Student: The target is a DUF732 domain-containing protein from Mycolicibacterium anyangense, with this sequence: MAVGLMLGFRAAPAEAVEAWECDIMMPAADRIETALNMVSPNGTPFYVAGQLRNALSPLYGLTAPTSVDLRIRSVLVAADIDNSDPYRPASPEQLATDLATARQDLAAVRADCAP

The starting design is a 76-residue minibinder: SDDDDKKVKEIAKSMEAAIKRAEKKAEKSKGDKKEIQEDFIDQLKSIVKHVKKYSPKAARKIAKRFNEALGRLFGV

Predicted structure:
Amino acid sequence: MAVGLMLGFRAAPAEAVEAWECDIMMPAADRIETALNMVSPNGTPFYVAGQLRNALSPLYGLTAPTSVDLRIRSVLVAADIDNSDPYRPASPEQLATDLATARQDLAAVRADCAP
Amino acid sequence: SDDDDKKVKEIAKSMEAAIKRAEKKAEKSKGDKKEIQEDFIDQLKSIVKHVKKYSPKAARKIAKRFNEALGRLFGV
């Protein structure tokens, strides 16, 4: 009888994500990924920042921590692109860091909503 | 636990205070920058409304990201 030997089964810490949030979050994640893929250190088209901000509109009001992380970082990437921060314009290093973090947050959202 | 609830409430209160500072900054902004700032403030208010439902670990992570964004977008 091998029952009980599976004690200590390790589950990832869970902030449960409800199916309805994933139904909204996954299409938005796809749109965000499309916009992030247009970001280039050699010059990002001026409309990409607006596309990022528009992709966030359906996520308003979602509560999953991973979606919140993605939303915050996506706004920072958009600001990096169009220099909308008059006090702290983004360096290329800051953009690269924000982009990498946004991709990590995107992956976390997809993992939370994976079947 | 009561300790977890207190931690998350303190985080939420700090985030609310930071939003008020950001609102004052946005009042002085103009044009497209003001619109971007106001939209982000609305997103932050939505987040704070629900932060008390997070674990303390998740709330701290969100608050850290929140504060980073406020510093960069509002200079606060």
């Amino acid at each position: 009888m091998a029952v009980g030997l599976m004690l200590g089964f390790r589950a990832a810490p869970a902030e449960a994500v409800e199916a309805w949030e994933c139904d909204i979050m996954m299409p938005a994640a796809d749109r965000i990924e499309t916009a992030l893929n247009m970001v280039s250190p050699n010059g990002t088209p001026f409309y990409v920042a607006g596309q990022l901000r528009n992709a966030l509109s359906p996520l308003y009001g979602l509560t999953a921590p991973t979606s919140v992380d993605l939303r915050i970082r996506s706004v920072l990437v958009a600001a990096d692109i169009d220099n909308s921060d008059p006090y702290r314009p983004a360096s290329p290093e800051q953009l690269a860091t924000d982009l990498a973090t946004a991709r990590q947050d995107l992956a976390a959202v997809r993992a939370d909503c994976a079947p | 636990s009561d300790d977890d609830d207190k931690k998350v409430k303190e985080i939420a209160k700090s985030m609310e205070a930071a939003i008020k500072r950001a609102e004052k900054k946005a009042e002085k902004s103009k044009g497209d920058k003001k619109e971007i700032q106001e939209d982000f403030i609305d997103q932050l208010k939505s987040i704070v409304k629900h932060v008390k439902k997070y674990s303390p670990k998740a709330a701290r992570k969100i608050a850290k990201r929140f504060n980073e964004a406020l510093g960069r977008l509002f200079g606060v």

How does it sit?

Tutor: All the structures and outcomes we discuss are computed, and none is measured. The binder's second helix lies against target Arg53, Tyr60, Val68, Ile72 and Val75. The following loop meets target Glu15 and Thr63, and the third helix runs past target Pro65 toward Leu76 and Asp80. Each step changes the incumbent, the best design so far, and is judged against it.

Student: Binder Ile62 touches target Pro65 and Val68, while binder Arg72 forms salt bridges with target Asp80 and Asp98. Would skipping Ile62→Met with Arg72→Trp mean missing a better binder?

Tutor: No, predicted binding falls sharply. No reliable pose emerges, so the new contacts are uncertain. Tryptophan cannot form those salt bridges, but methionine may share the blame.

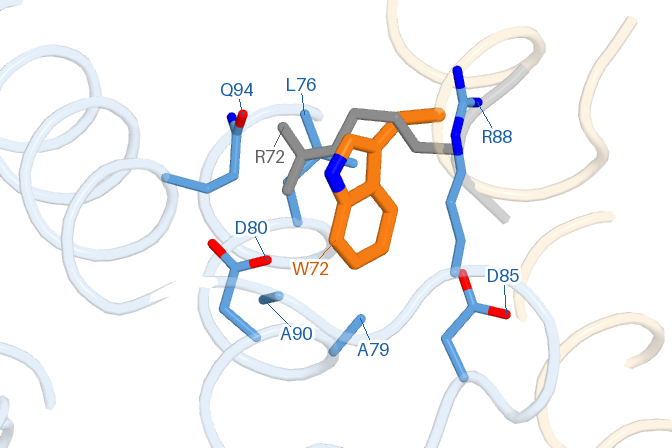
Arg72→Trp near target Leu76 and Asp80, with the old side chain gray, the new one orange and target residues blue. Only one of the repeated predictions is pictured each time, with dashes for its possible hydrogen bonds; only those that persist from model to model count as bonds in the text.

Student: Binder Tyr54 touches target Pro65 and hydrogen-bonds to the target's Thr63 backbone. Does binding survive Tyr54→Phe together with Arg72→Gln at the bridging arginine?

Tutor: No, it weakens greatly in the model, again without a trustworthy pose. Losing the hydroxyl, the positive charge or both could explain it.

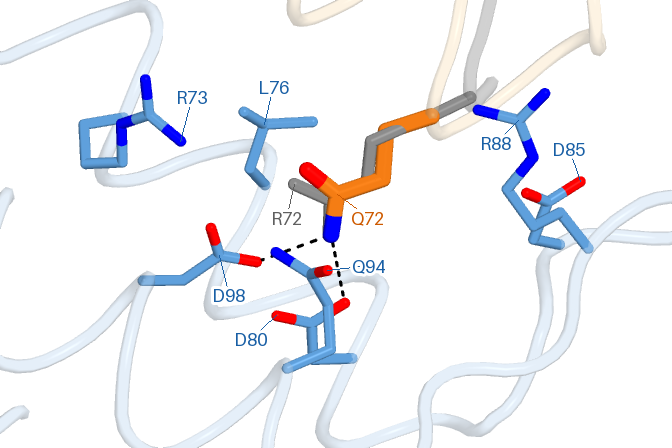
Arg72→Gln near target Asp80 and Asp98.

Student: Binder Ile36 rests on target Arg53, and binder Ser46 meets target Tyr60 and the Gly61 backbone. Do Ile36→Asp and Ser46→Asp push affinity up or down?

Tutor: Up, by prediction, and both enter the incumbent. The old contacts remain, while Asp36 adds a salt bridge to target Arg53 and Asp46 one to target Arg71. Complementary charge probably helps, though neither change is isolated.

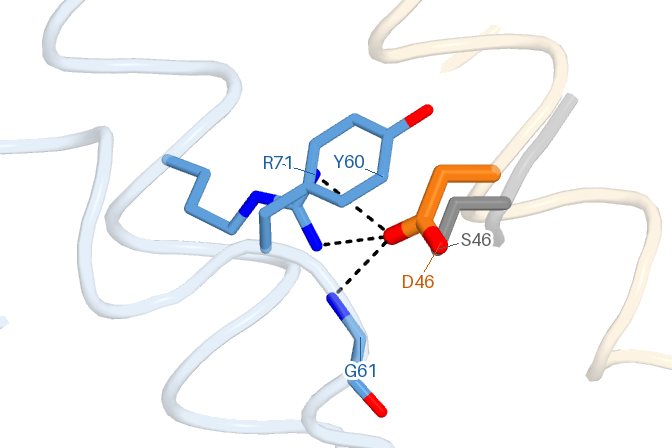
Ser46→Asp beside target Tyr60, Gly61 and Arg71.

Student: Binder Ala69 touches target Leu76. I'm tempted to drop Ala69→Val. Would I miss an improvement?

Tutor: No, drop it; modelled binding declines. Valine reaches target Ile72 as well, but binder Ile62 loses target Pro65. The branched side chain may nudge the helix out of place.

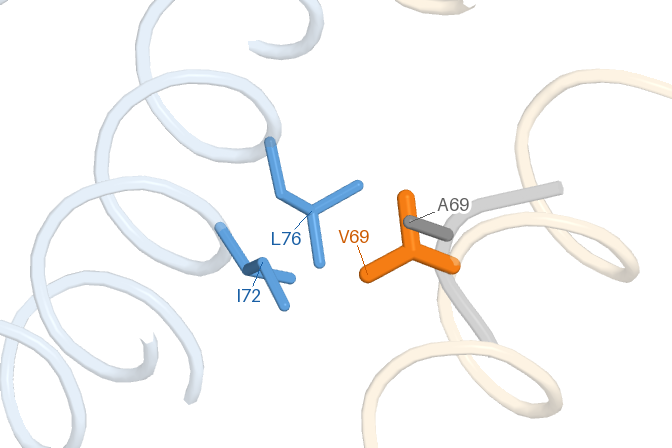
Ala69→Val beside target Ile72 and Leu76.

Student: Binder Asp42 only grazes target Tyr60. Does binding survive Asp42→Ile intact?

Tutor: Yes, it is predicted to stay about the same, so the incumbent stands. Isoleucine settles against that tyrosine, but the added contact apparently buys little.

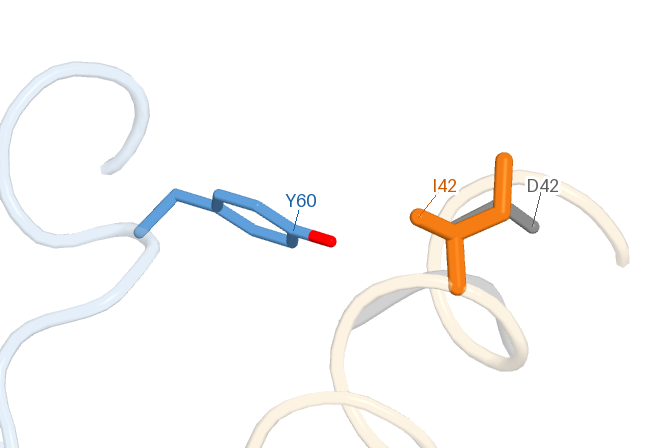
Asp42→Ile beside target Tyr60.

Student: Binder Asp36 pairs with target Arg53, and binder Ser55 hydrogen-bonds to target Glu15. Which way do Asp36→Arg and Ser55→Lys move affinity?

Tutor: Neither way, the model suggests, and neither is kept. Arg36 puts like charge beside target Arg53, and Lys55 merely brushes target Ala14 and Glu15. Binder His50 gains a hydrogen bond to the target's Gly61 backbone, which might compensate, but the contacts don't readily explain this tolerance.

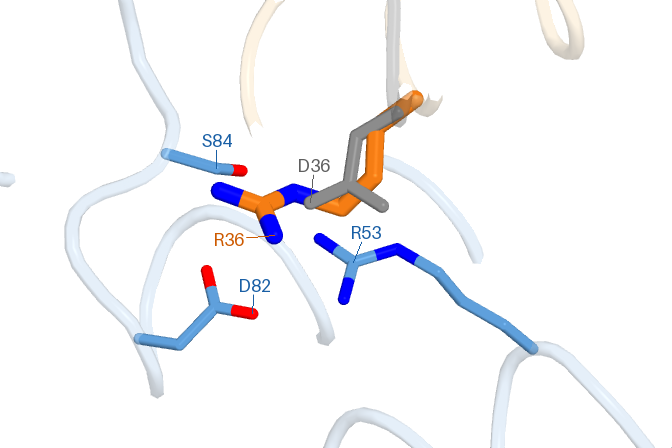
Asp36→Arg near target Arg53 and Asp82.

Student: Binder Lys33 touches target Pro86, and binder Tyr54 lies against target Ala14 and Thr63. Would discarding Lys33→Pro with Tyr54→Gln cost me a better binder?

Tutor: No, computed binding drops steeply. Pro33 still touches the proline, and Gln54 keeps the hydrogen bond to the target's Thr63 backbone, but the ring's packing disappears. Binder Ser55 and Ala58 also lose target Glu15. The loop may need an aromatic ring, and proline may disturb the helix.

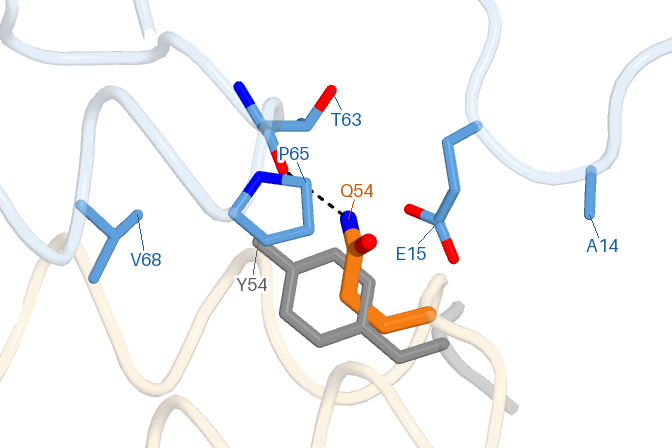
Tyr54→Gln near target Ala14, Glu15 and Thr63.

Student: Binder Asp42 skims target Tyr60, and binder Glu68 forms a salt bridge with target Arg73. Does binding withstand Asp42→Arg with Glu68→Gln?

Tutor: No, it is expected to weaken. Both new residues make only glancing contact with those partners. The lost salt bridge is a plausible cause, though the added arginine could contribute.

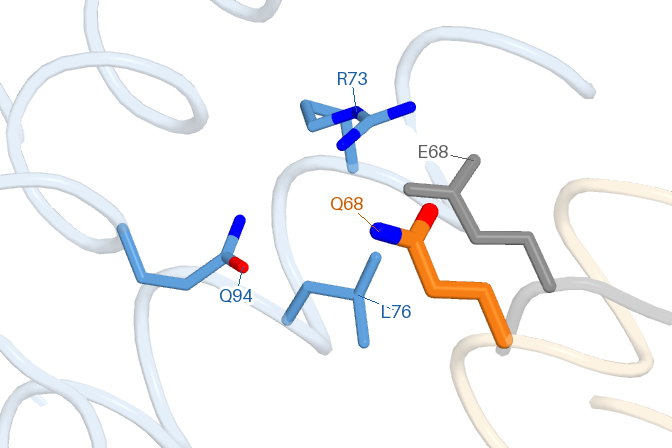
Glu68→Gln near target Arg73.

Student: Binder Phe40 sits on target Val75. I'd welcome your opinion on whether Phe40→Leu raises or lowers affinity.

Tutor: It raises predicted affinity and joins the incumbent. Leucine keeps that contact, binder Asp36 gains packing against target Ala79 and Asp82, and binder Asp39 bridges to target Arg53, although binder Ile62 loses target Pro65. The smaller side chain seems to let the second helix settle closer.

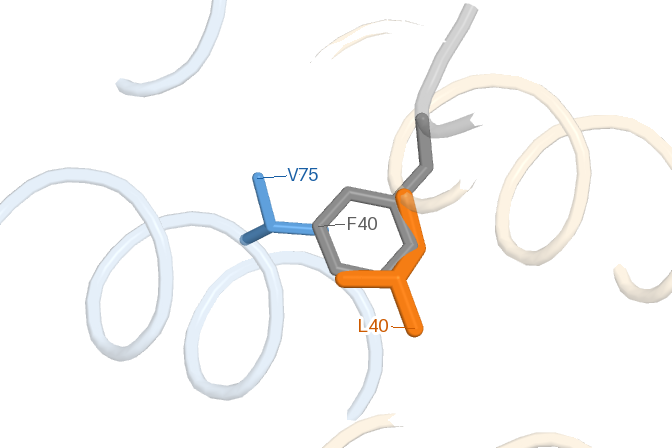
Phe40→Leu beside target Val75.

Student: Binder Ile47 nestles against target Val68 and Ile72. If I leave out Ile47→His, am I missing a better binder?

Tutor: No, modelled binding declines. The binder adopts a different pose, in which histidine has no consistent target contact. A polar ring probably suits this hydrophobic patch poorly.

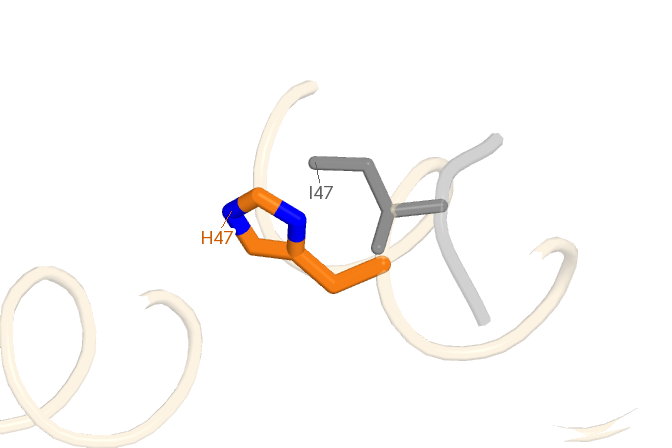
Ile47→His, with the old binder laid onto the new pose and no target residue near enough to draw.

Student: In the incumbent, neither Asp32 nor Lys33 touches the target consistently. Does binding survive Asp32→Asn with Lys33→His?

Tutor: Yes, and the prediction improves, so both are carried forward. His33 lies against the target loop of Ser84, Asp85 and Pro86, while Asn32 just brushes that serine. The ring's packing may help, as may removing a negative charge near an acidic stretch; this step cannot separate them.

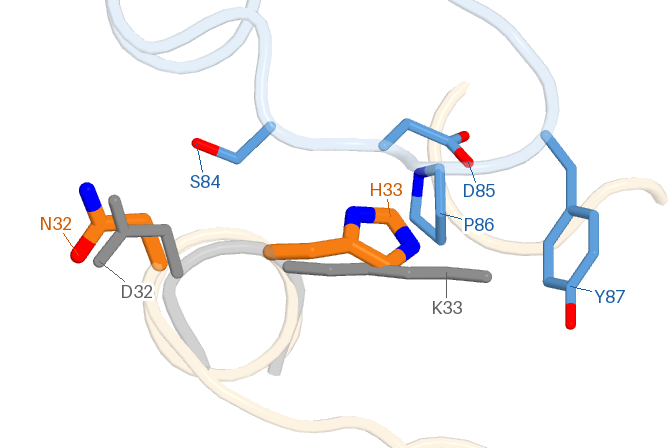
Lys33→His and Asp32→Asn near target Ser84, Asp85 and Pro86.

Student: Binder Leu40 touches target Val75, and binder Ala69 touches target Leu76. Do Leu40→Phe and Ala69→Gly send affinity up or down?

Tutor: Down, in the model. Phe40 contacts target Ile72 and Val75, but Gly69 hardly reaches target Leu76. Binder Leu44, Arg72 and Leu73 also lose packing. That fits the earlier preference for leucine, and glycine may additionally loosen its helix.

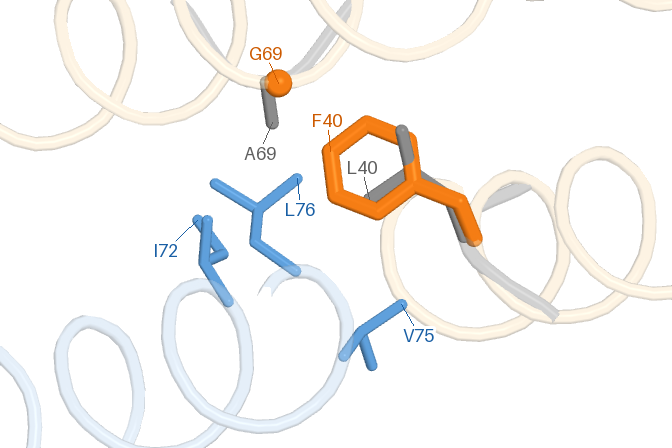
Leu40→Phe and Ala69→Gly near target Ile72, Val75 and Leu76.

Student: Binder Ile47 covers target Val68 and Ile72, while binder Tyr54 touches target Ala14, Glu15, Thr63 and Pro65. Would passing over Ile47→Ser with Tyr54→Trp forfeit a gain?

Tutor: No, predicted binding worsens. Ser47 retains only target Val68. Trp54 keeps the hydrogen bond to the target's Thr63 backbone and packs against target Pro65 and Val68, leaving Ala14 and Glu15. Contacts elsewhere come and go, and the gains apparently don't repay the lost packing.

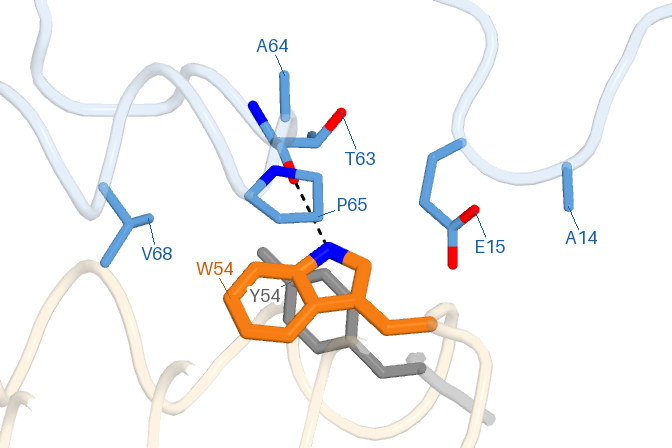
Tyr54→Trp near target Thr63, Pro65 and Val68.

Student: Binder Leu40 meets target Val75, and binder Leu73 meets target Ala79. Does binding come through Leu40→Ala with Leu73→Asp intact?

Tutor: No, computed binding weakens. Ala40 scarcely reaches the valine, and Asp73 sets a charge against the nonpolar alanine. Binder Gln43 gains target Leu56, but binder His33 loses target Pro86. Giving up either leucine's hydrophobic contact could be responsible.

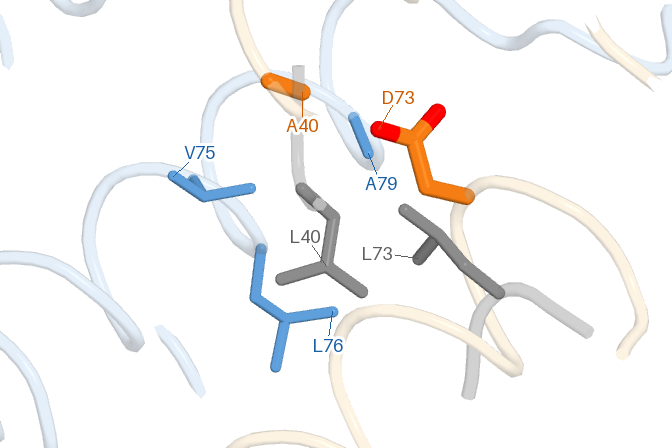
Leu73→Asp and Leu40→Ala near target Val75, Leu76 and Ala79.

Student: What about Leu73→Val alone, at that same contact with target Ala79? Up or down?

Tutor: Far down, by prediction. Valine only grazes target Leu76 and Ala79, and binder His33 again loses target Pro86. Hydrophobic character alone seems insufficient; leucine's reach and its better fit in a helix may both matter.

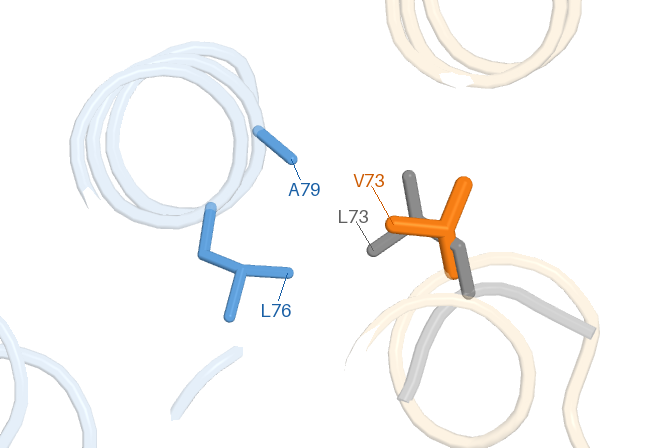
Leu73→Val near target Leu76 and Ala79.

Student: Binder Asp36 bridges to target Arg53 and touches target Ala79 and Asp82; binder Ser55 hydrogen-bonds to target Glu15. Would dropping Asp36→Glu with Ser55→Ala mean missing something better?

Tutor: No, modelled binding is much worse, and the pose shifts. Glu36 loses the bridge but stays near the like charge of target Asp82. Ala55 has no lasting contact, and binder Gln43 loses its hydrogen bond to target Tyr60. Since arginine and lysine were tolerated at these positions, the lost bonds alone don't explain the fall; the shift may matter more.

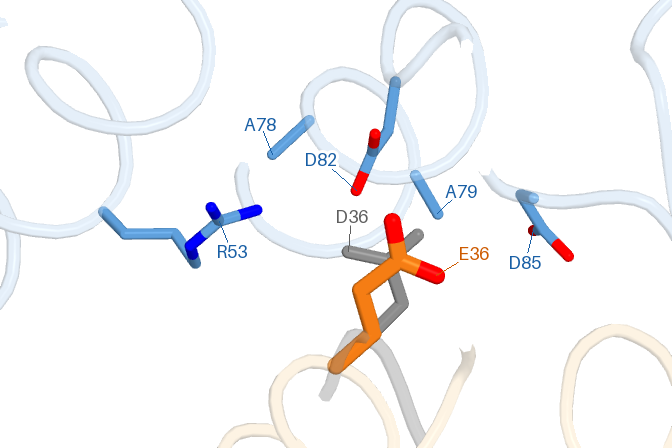
Asp36→Glu near target Arg53, Ala79 and Asp82.

Student: Binder His33 spans target Ser84 to Pro86, and binder Asp46 forms a salt bridge with target Arg71. Does binding survive His33→Ala with Asp46→Asn?

Tutor: No, it is predicted to weaken severely. Ala33 touches only target Ser84. Asn46 keeps target Tyr60 and Gly61, but offers Arg71 a hydrogen bond in place of the salt bridge. Reduced loop packing, lost charge pairing or both probably account for it.

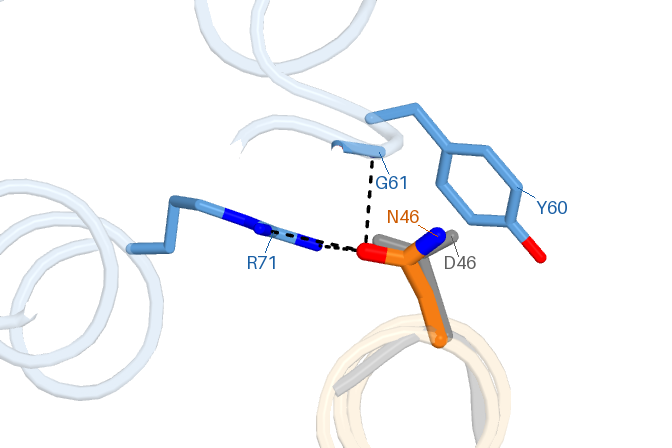
Asp46→Asn beside target Tyr60, Gly61 and Arg71.

Student: Which design comes out best overall?

Tutor: The one carrying Asp32→Asn, Lys33→His, Ile36→Asp, Phe40→Leu and Ser46→Asp. It is predicted to bind far better than the start, with a confidently modelled interface. Its sequence is: SDDDDKKVKEIAKSMEAAIKRAEKKAEKSKGNHKEDQEDLIDQLKDIVKHVKKYSPKAARKIAKRFNEALGRLFGV

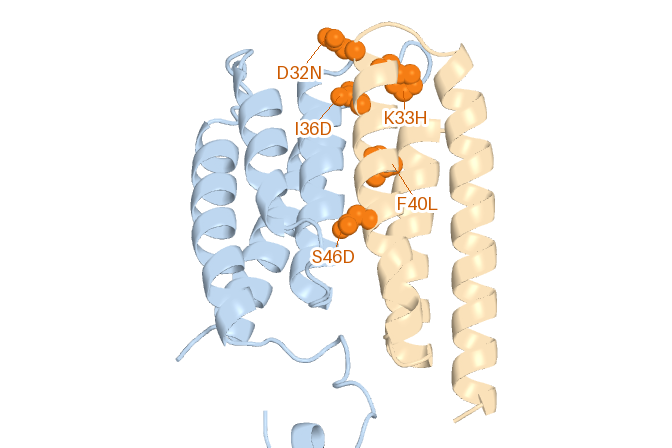
The whole final complex, with the target pale blue, the binder pale orange and side chains that differ from the start as orange spheres.

Student: So what does this target want from a binder?

Tutor: The predictions favor a closely fitted hydrophobic center: binder Ile47 on target Val68 and Ile72, Leu40 on target Val75, Ala69 on target Leu76, and Leu73 on target Ala79. Single changes support each of these choices.

Around that center, they favor complementary charges, with binder Asp36 and Asp39 facing target Arg53, Asp46 facing target Arg71, Glu68 facing target Arg73, and Arg72 facing target Asp80 and Asp98. They also favor rings at binder positions 33 and 54, histidine and tyrosine, against the target's loops. This evidence comes from contacts and paired changes, so individual credit is less certain, especially at position 36.

On the binder, they argue against extra bulk at 40 or 69, polar residues at 47, a shorter side chain at 73, and combinations that remove the charge at 46, 68 or 72.